Side-chain replacements in a minibinder against a DUF2203 family protein

The target is a DUF2203 family protein from Actinomycetota. Its site is mainly helical, with contributions from a strand and a loop, and combines nonpolar side chains with charged and polar ones.

Target sequence: MRYWTLDEATAALPHVREAVGRIRELVEAMQSSAEPNHAQPSGNGQVPGTRSERSAELETLVGELTDQGIVVRDPARGLIDFPAQSPSGREYLLCWLDGEDAIDWWHWPDAGFAGRTPLTSPPE

Starting binder, 87 residues: SLTRKERVEILMKLGDEFIEKLEANPGNPNQYLILFVLAKVAVRKLAKDLGFSEEAIKKFSDLLDANIMSDDLTGALKEGMEILRKN

In silico complex, binder last:
Amino acid sequence: MRYWTLDEATAALPHVREAVGRIRELVEAMQSSAEPNHAQPSGNGQVPGTRSERSAELETLVGELTDQGIVVRDPARGLIDFPAQSPSGREYLLCWLDGEDAIDWWHWPDAGFAGRTPLTSPPE
Amino acid sequence: SLTRKERVEILMKLGDEFIEKLEANPGNPNQYLILFVLAKVAVRKLAKDLGFSEEAIKKFSDLLDANIMSDDLTGALKEGMEILRKN
Repeated sequence: MRYWTLDEATAALPHVREAVGRIRELVEAMQSSAEPNHAQPSGNGQVPGTRSERSAELETLVGELTDQGIVVRDPARGLIDFPAQSPSGREYLLCWLDGEDAIDWWHWPDAGFAGRTPLTSPPE
Repeated sequence: SLTRKERVEILMKLGDEFIEKLEANPGNPNQYLILFVLAKVAVRKLAKDLGFSEEAIKKFSDLLDANIMSDDLTGALKEGMEILRKN
């Protein structure tokens, strides 16, 4: 597992935000798309690869986040944790919720989102 | 080194955690689908790390892929975990 610094997580945040947004778009598209009946009126109804492509892209995006050690805590809310290490060597999570402009919060692994603390009171 | 039984127990615990999350889903279909995909990715990675066969992992992946738009993703994950447990 890699540990993130605040600077690294902040630098990654634009890409993480884009990935979370794309994940939502893909899921919305997959949920709103009806699979055509066999009697599709057009000569080219839904392309079967389009649903497969969306599913494959979704899996790719999720896998890219998890491969970097980024934790998708609550995917519907866009709740993301970056594992980090305090000055004493203890693991904590930098915490970001989609819609927040920056990474301003952290929590211990057992505290979760409900136990988030502002980074103005940093972990020791 | 881990025995086969211990490796299966570790993997099934992860599967059970995701099954619980899917079962607790209050009817948000977008969250339900994303959790299913997270489970697929996490379980496949752990199974590889624990040395499960490529064939068992492929059967798991194929089953979940076949059910990605099913109304019962929870049942699909349970069946996929059973494939891994039996190998």

All complexes of target and binder are modeled, so structures and binding outcomes alike are predictions rather than measurements. Each variant is made from the running best, initially the starting binder, which meets the target chiefly through helix 2. Replaced residues always belong to the binder.

The first variant changes Val41 to Gln in helix 2, where valine rests on target Val62. With this replacement, the complex is predicted to be less stable. Glutamine hydrogen bonds to the backbone of target Glu59, but the pose shifts, and the bond probably fails to repay the lost nonpolar packing.

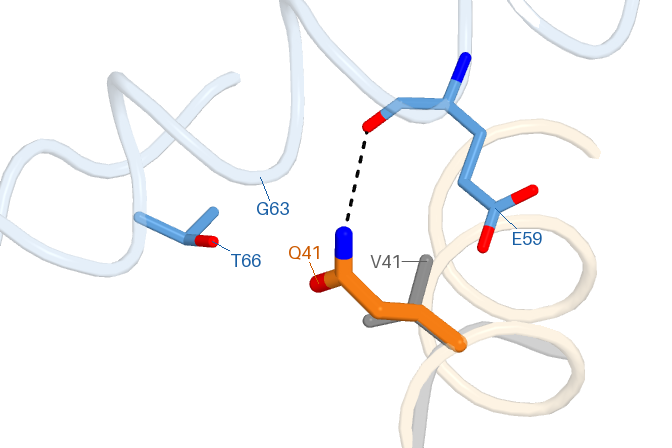
Val41 to Gln near target Glu59, Gly63 and Thr66, with the old side chain gray, the new one orange and target residues blue. Dashes in these pictures mark polar contacts in a single prediction; some don't hold up in repeat predictions, and the text doesn't count them.

Pro26 to Glu alters a loop residue with no lasting target contact. In predicted binding, it makes the binder superior to the running best, and it is carried forward. Glu26 also stays clear of the target. Binder Val41 gains contact with target Gly63, but the contacts do not clearly explain the improvement.

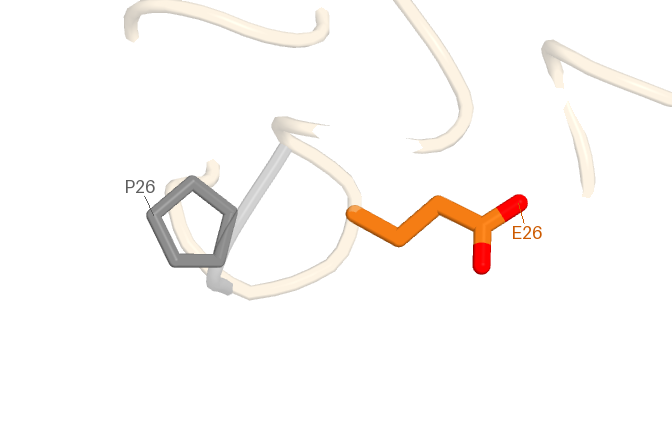
Pro26 to Glu, with no target residue close enough to draw.

The next variant combines Leu38 to Ser and Lys40 to Tyr in helix 2 with Asp65 to His in helix 3. Leu38 touches target Val62, Lys40 forms a salt bridge with target Glu59, and Asp65 lies near that same acid. Predicted affinity falls sharply, and the binder cannot be placed reliably. Losing nonpolar packing and a salt bridge together may outweigh any relief of charge repulsion.

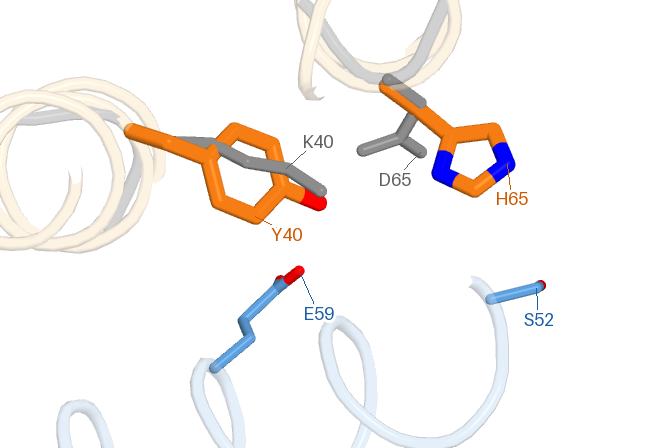
Lys40 to Tyr and Asp65 to His, overlaid on the earlier pose near target Ser52 and Glu59.

Leu38 to Val shortens the side chain lying against target Val62. After this replacement, the binder is predicted to bind more loosely. Valine only grazes Val62, and binder Val41 loses target Gly63, suggesting that position 38 needs reach as well as nonpolar character.

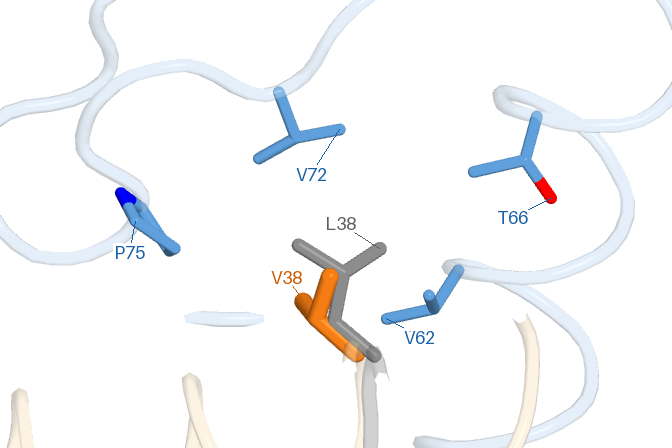
Leu38 to Val near target Val62, Thr66, Val72 and Pro75.

Gln31 to Lys changes a helix 2 residue that leans on target Ala76. The resulting complex is expected to be less stable. Lysine makes only glancing contact with target Asp74 and Ala76, so it apparently gives up packing without gaining a salt bridge.

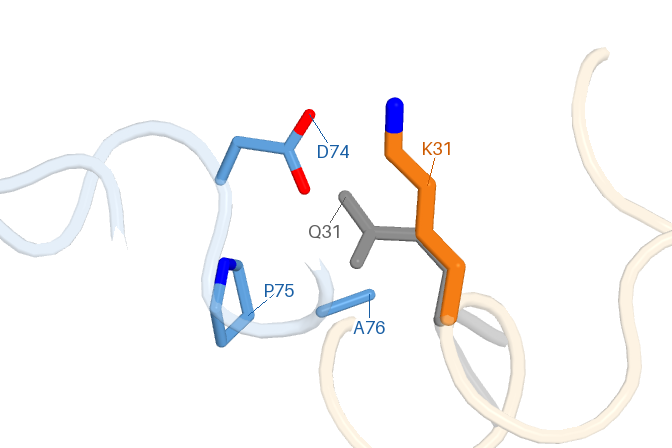
Binder Gln31 to Lys near target Asp74, Pro75 and Ala76.

Gln31 to Ile, Lys45 to Arg and Met69 to Ile come together. In helix 2, Gln31 touches target Ala76 and Lys45 brushes target Asp67, while the loop residue Met69 lies against target Arg51. As modeled, the variant is far inferior to the running best. Both isoleucines keep the old partners and Arg45 gains a salt bridge to Asp67, while binder Ile34 loses target Ile23. These contacts do not explain so large a drop.

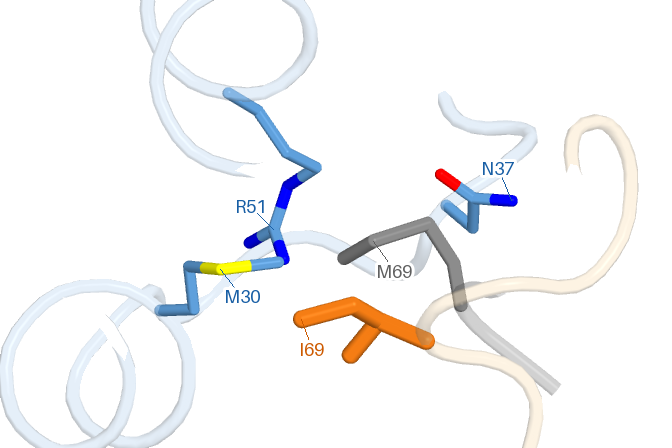
Met69 to Ile near target Met30, Asn37 and Arg51.

Asn30 to Gly removes a side chain that meets target Val27 early in helix 2. With glycine introduced, computed affinity falls. Little contact remains at this position, and binder Pro29 loses its backbone hydrogen bond to target Gln31. Reduced packing and a more flexible helix may both contribute.

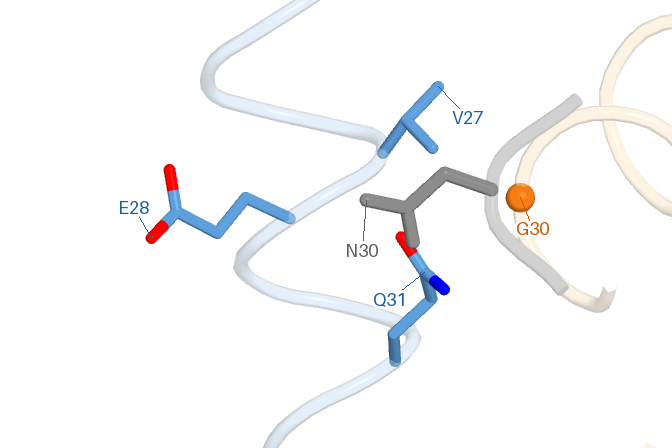
Asn30 to Gly near target Val27, Glu28 and Gln31.

Ile68 to Tyr enlarges a loop residue in light contact with target Met30 and Ser55. The binder is then expected to bind more loosely. Tyrosine only skims Ser55, and the pose shifts, rearranging contacts at the start of helix 2. The ring seems to disturb the fit without adding packing of its own.

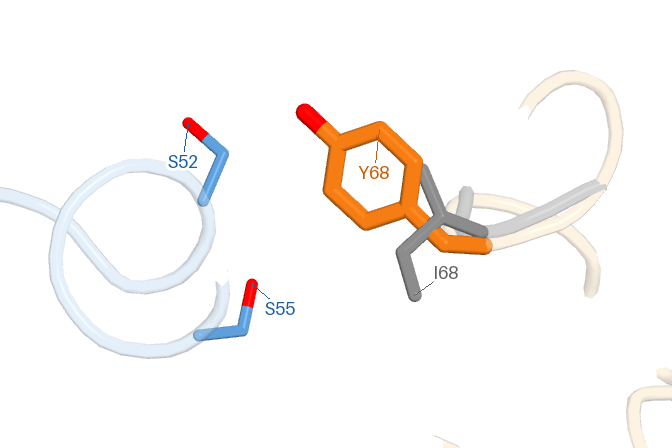
Ile68 to Tyr near target Ser52 and Ser55.

Asn30 to Asp puts a charge on the residue that meets target Val27. Assuming the binder acquires it, the complex is predicted to be more stable, and Asp30 is kept. In a shifted pose, Asp30 lies against target Met30 and Gln31. Binder Gln31 hydrogen bonds to target Gln31, binder Leu33 reaches target Arg51, and binder Ile34 trades target Ile23 and Pro75 for target Gln31. Since Asp30 forms no salt bridge, the benefit probably comes from this reseating.

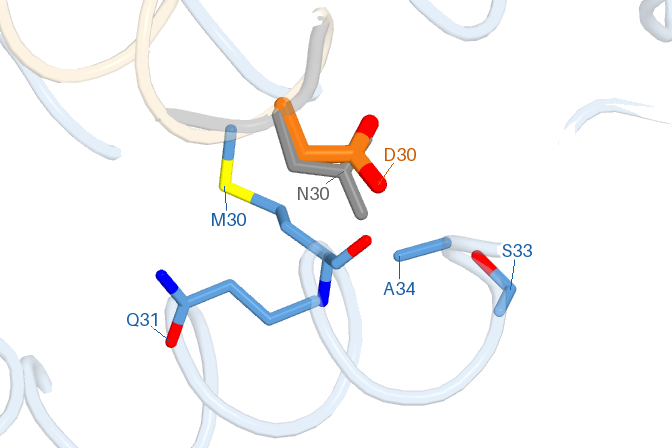
Asn30 to Asp near target Met30, Gln31, Ser33 and Ala34.

Another variant joins Phe36 to Ala, Leu38 to Met and Leu64 to Met. Leu38 now touches target Val62 and Pro75, whereas Phe36 in helix 2 and Leu64 in helix 3 have no steady partner on the target. The combination is predicted to be inferior to the running best. Met38 contacts target Val62 and Val72, but the pose shifts and several contacts gained with Asp30 disappear. The replacements at 36 and 64 may disturb the binder's own packing.

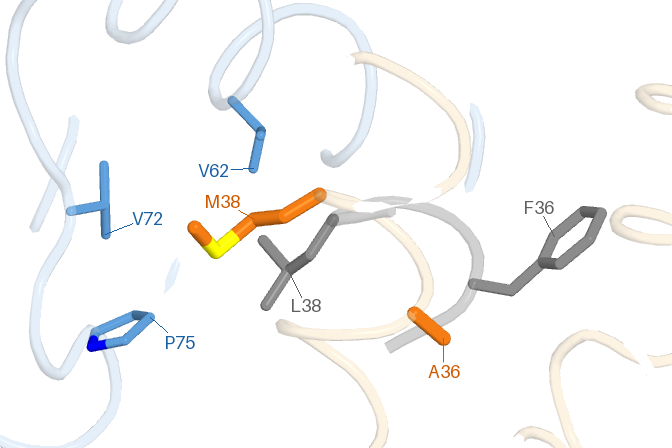
Leu38 to Met and Phe36 to Ala, with target Val62, Val72 and Pro75.

Leu38 to Met recurs alongside Asn28 to Asp and Gln31 to Met. Leu38 meets target Val62 and Pro75, Asn28 sits in a loop without steady target contact, and binder Gln31 hydrogen bonds to target Gln31. Predicted affinity rises, and all three are carried forward. Met38 keeps both partners and adds target Val72, Met31 loses the hydrogen bond, and Asp28 gains no contact. Broader nonpolar packing is a plausible cause, although no variant isolates it.

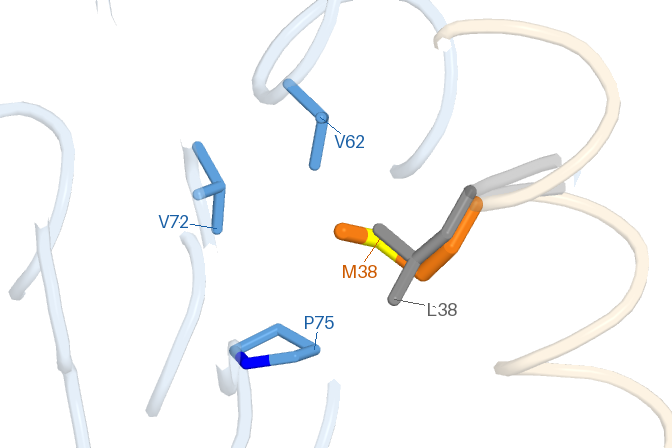
Leu38 to Met near target Val62, Val72 and Pro75.

Leu33 to Ile in helix 2 is combined with the loop replacements Ile68 to Val and Met69 to Phe. All three old residues contact target Arg51, Ile68 through a backbone hydrogen bond; Leu33 also meets target Met30, and Ile68 target Ser55. The variant is predicted to bind much more loosely. Ile33 retains only faint contacts, Val68 has none that persist, and Phe69 moves to target Ser52. Losing the hold around Arg51 probably accounts for the decline.

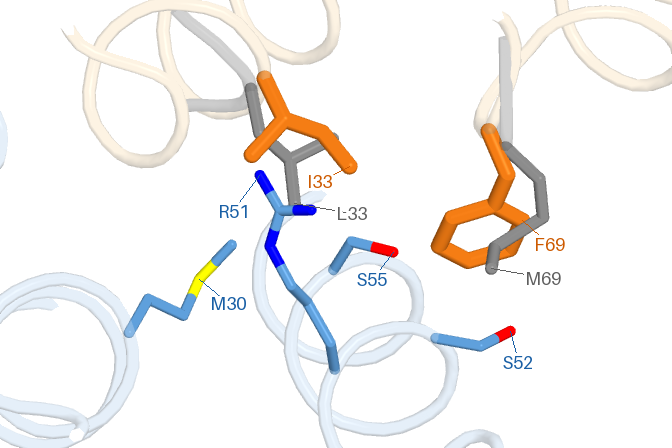
Met69 to Phe and Leu33 to Ile near target Met30, Arg51, Ser52 and Ser55.

Leu33 to Tyr, Val37 to His and Asp65 to Lys follow. Leu33 lies against target Met30 and Arg51, Val37 in helix 2 sits among target Ser55, Leu58 and Glu59, and Asp65 is near that glutamate. The complex is predicted to be far less stable. No dependable pose emerges, perhaps because two larger, more polar rings cannot fit the center of the interface. The effect of the charge reversal cannot be separated.

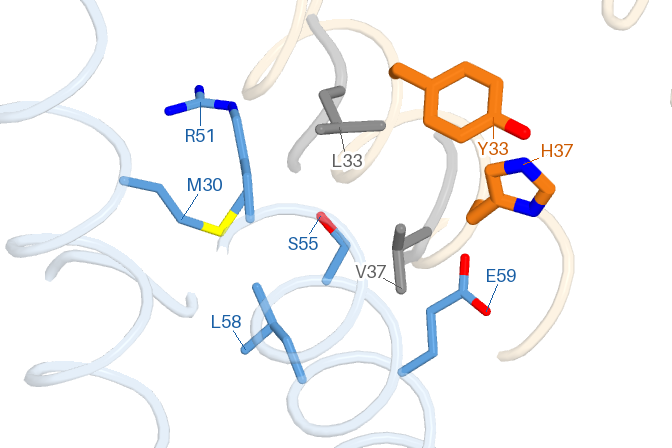
Val37 to His and Leu33 to Tyr, with target Met30, Arg51, Ser55, Leu58 and Glu59.

Met31 to Phe changes a residue that only brushes target Gln31. In computed binding, it leaves the binder on par with the running best, and Met31 stays. The ring makes equally slight contact, suggesting that this position is peripheral in the current pose.

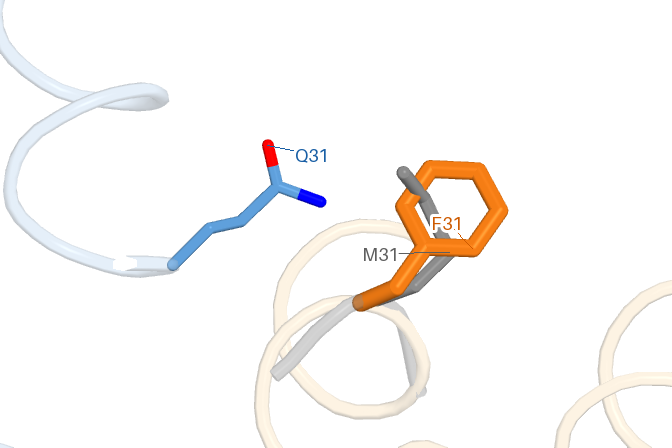
Met31 to Phe near target Gln31.

Val37 to Met lengthens the side chain seated among target Ser55, Leu58 and Glu59. With methionine introduced, modeled affinity falls steeply. Position 37 loses Ser55, binder Ile68 loses target Arg51 and Ser55, and binder Ile34 loses target Gln31. The extra length probably pries neighboring contacts apart.

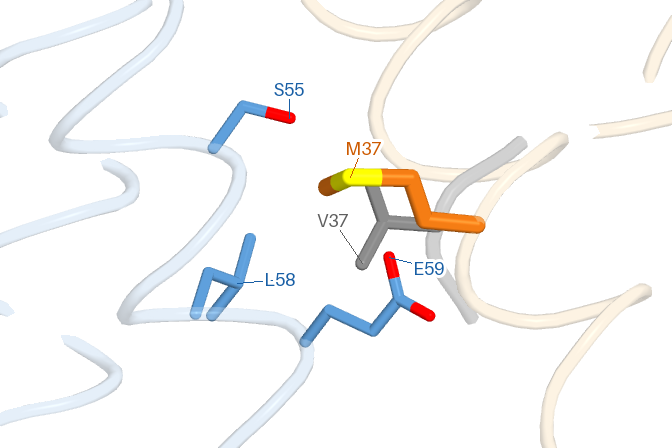
Val37 to Met near target Ser55, Leu58 and Glu59.

Arg44 to Ile replaces a helix 2 residue that forms a salt bridge with target Glu59. Afterward the binder is expected to bind about as before, and Arg44 is retained. Isoleucine has no steady target contact, so the bridge appears dispensable, possibly because binder Lys40 also pairs with Glu59.

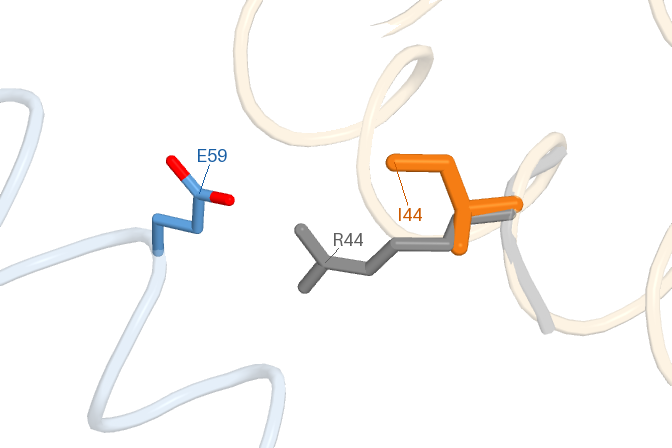
Arg44 to Ile, with target Glu59.

Asp30 to Asn is combined with Lys45 to Gln and, in helix 4, Leu73 to Lys. Asp30 contacts target Met30 and Gln31, Lys45 lies along target Thr66 and Asp67, and Leu73 grazes target Arg51. The complex is expected to be less stable. Positions 45 and 73 disengage, Asn30 returns to target Val27, and binder Leu33 and Ile34 lose contacts as the pose shifts. This fits the earlier preference for Asp30, though all three replacements may contribute.

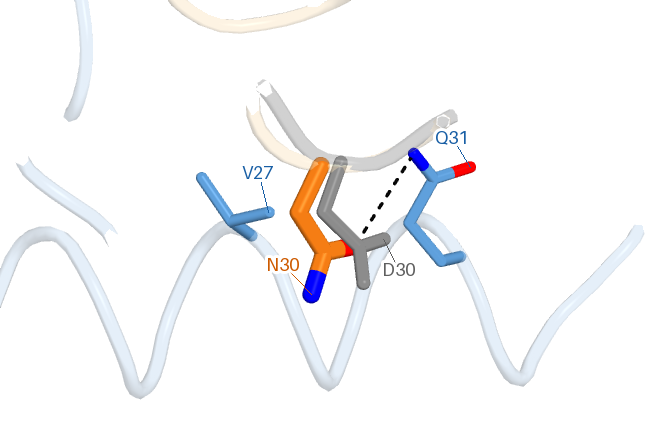
Asp30 to Asn near target Val27 and Gln31.

Arg44 to His again replaces the arginine paired with target Glu59. The variant is predicted to be about level with the running best and is not adopted. Histidine makes no lasting target contact, which again suggests that this salt bridge adds little.

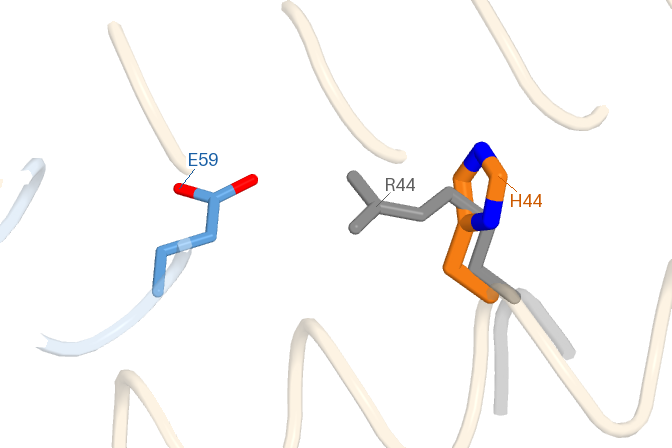
Arg44 to His, with target Glu59.

The overall best design carries Pro26 to Glu, Asn28 to Asp, Asn30 to Asp, Gln31 to Met and Leu38 to Met. Its interface is modeled with confidence, and it is predicted to bind far better than the starting binder.

Final sequence: SLTRKERVEILMKLGDEFIEKLEANEGDPDMYLILFVMAKVAVRKLAKDLGFSEEAIKKFSDLLDANIMSDDLTGALKEGMEILRKN

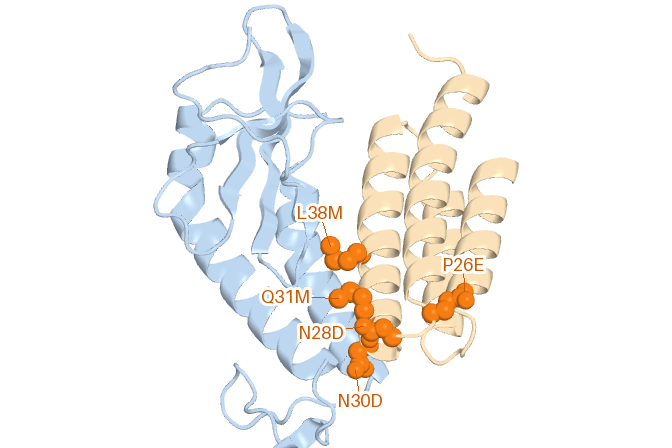
The final complex, with the target pale blue, the binder pale orange and side chains that differ from the start as orange spheres.

The predictions favor a binder whose helix 2 presents closely sized nonpolar side chains. Leu33 and Ile34 cover the area around target Met30, a compact Val37 fits against target Leu58, and Val41 meets target Val62. Position 38 suits a long nonpolar residue, with methionine reaching target Val62, Val72 and Pro75. Around this core, the favored design has Asp30 beside target Gln31, Lys40 paired with target Glu59, Lys45 along target Thr66 and Asp67, and Ile68 and Met69 holding target Arg51, although positions 33, 40, 45 and 69 change only in combinations and Ile34 is never varied. Position 44 tolerates Ile or His, and position 31 Met or Phe. The predictions disfavor extra bulk at 37, a shorter side chain at 38, glutamine at 41, glycine at 30, lysine at 31 and tyrosine at 68, and a new hydrogen bond or salt bridge does not by itself ensure better predicted binding.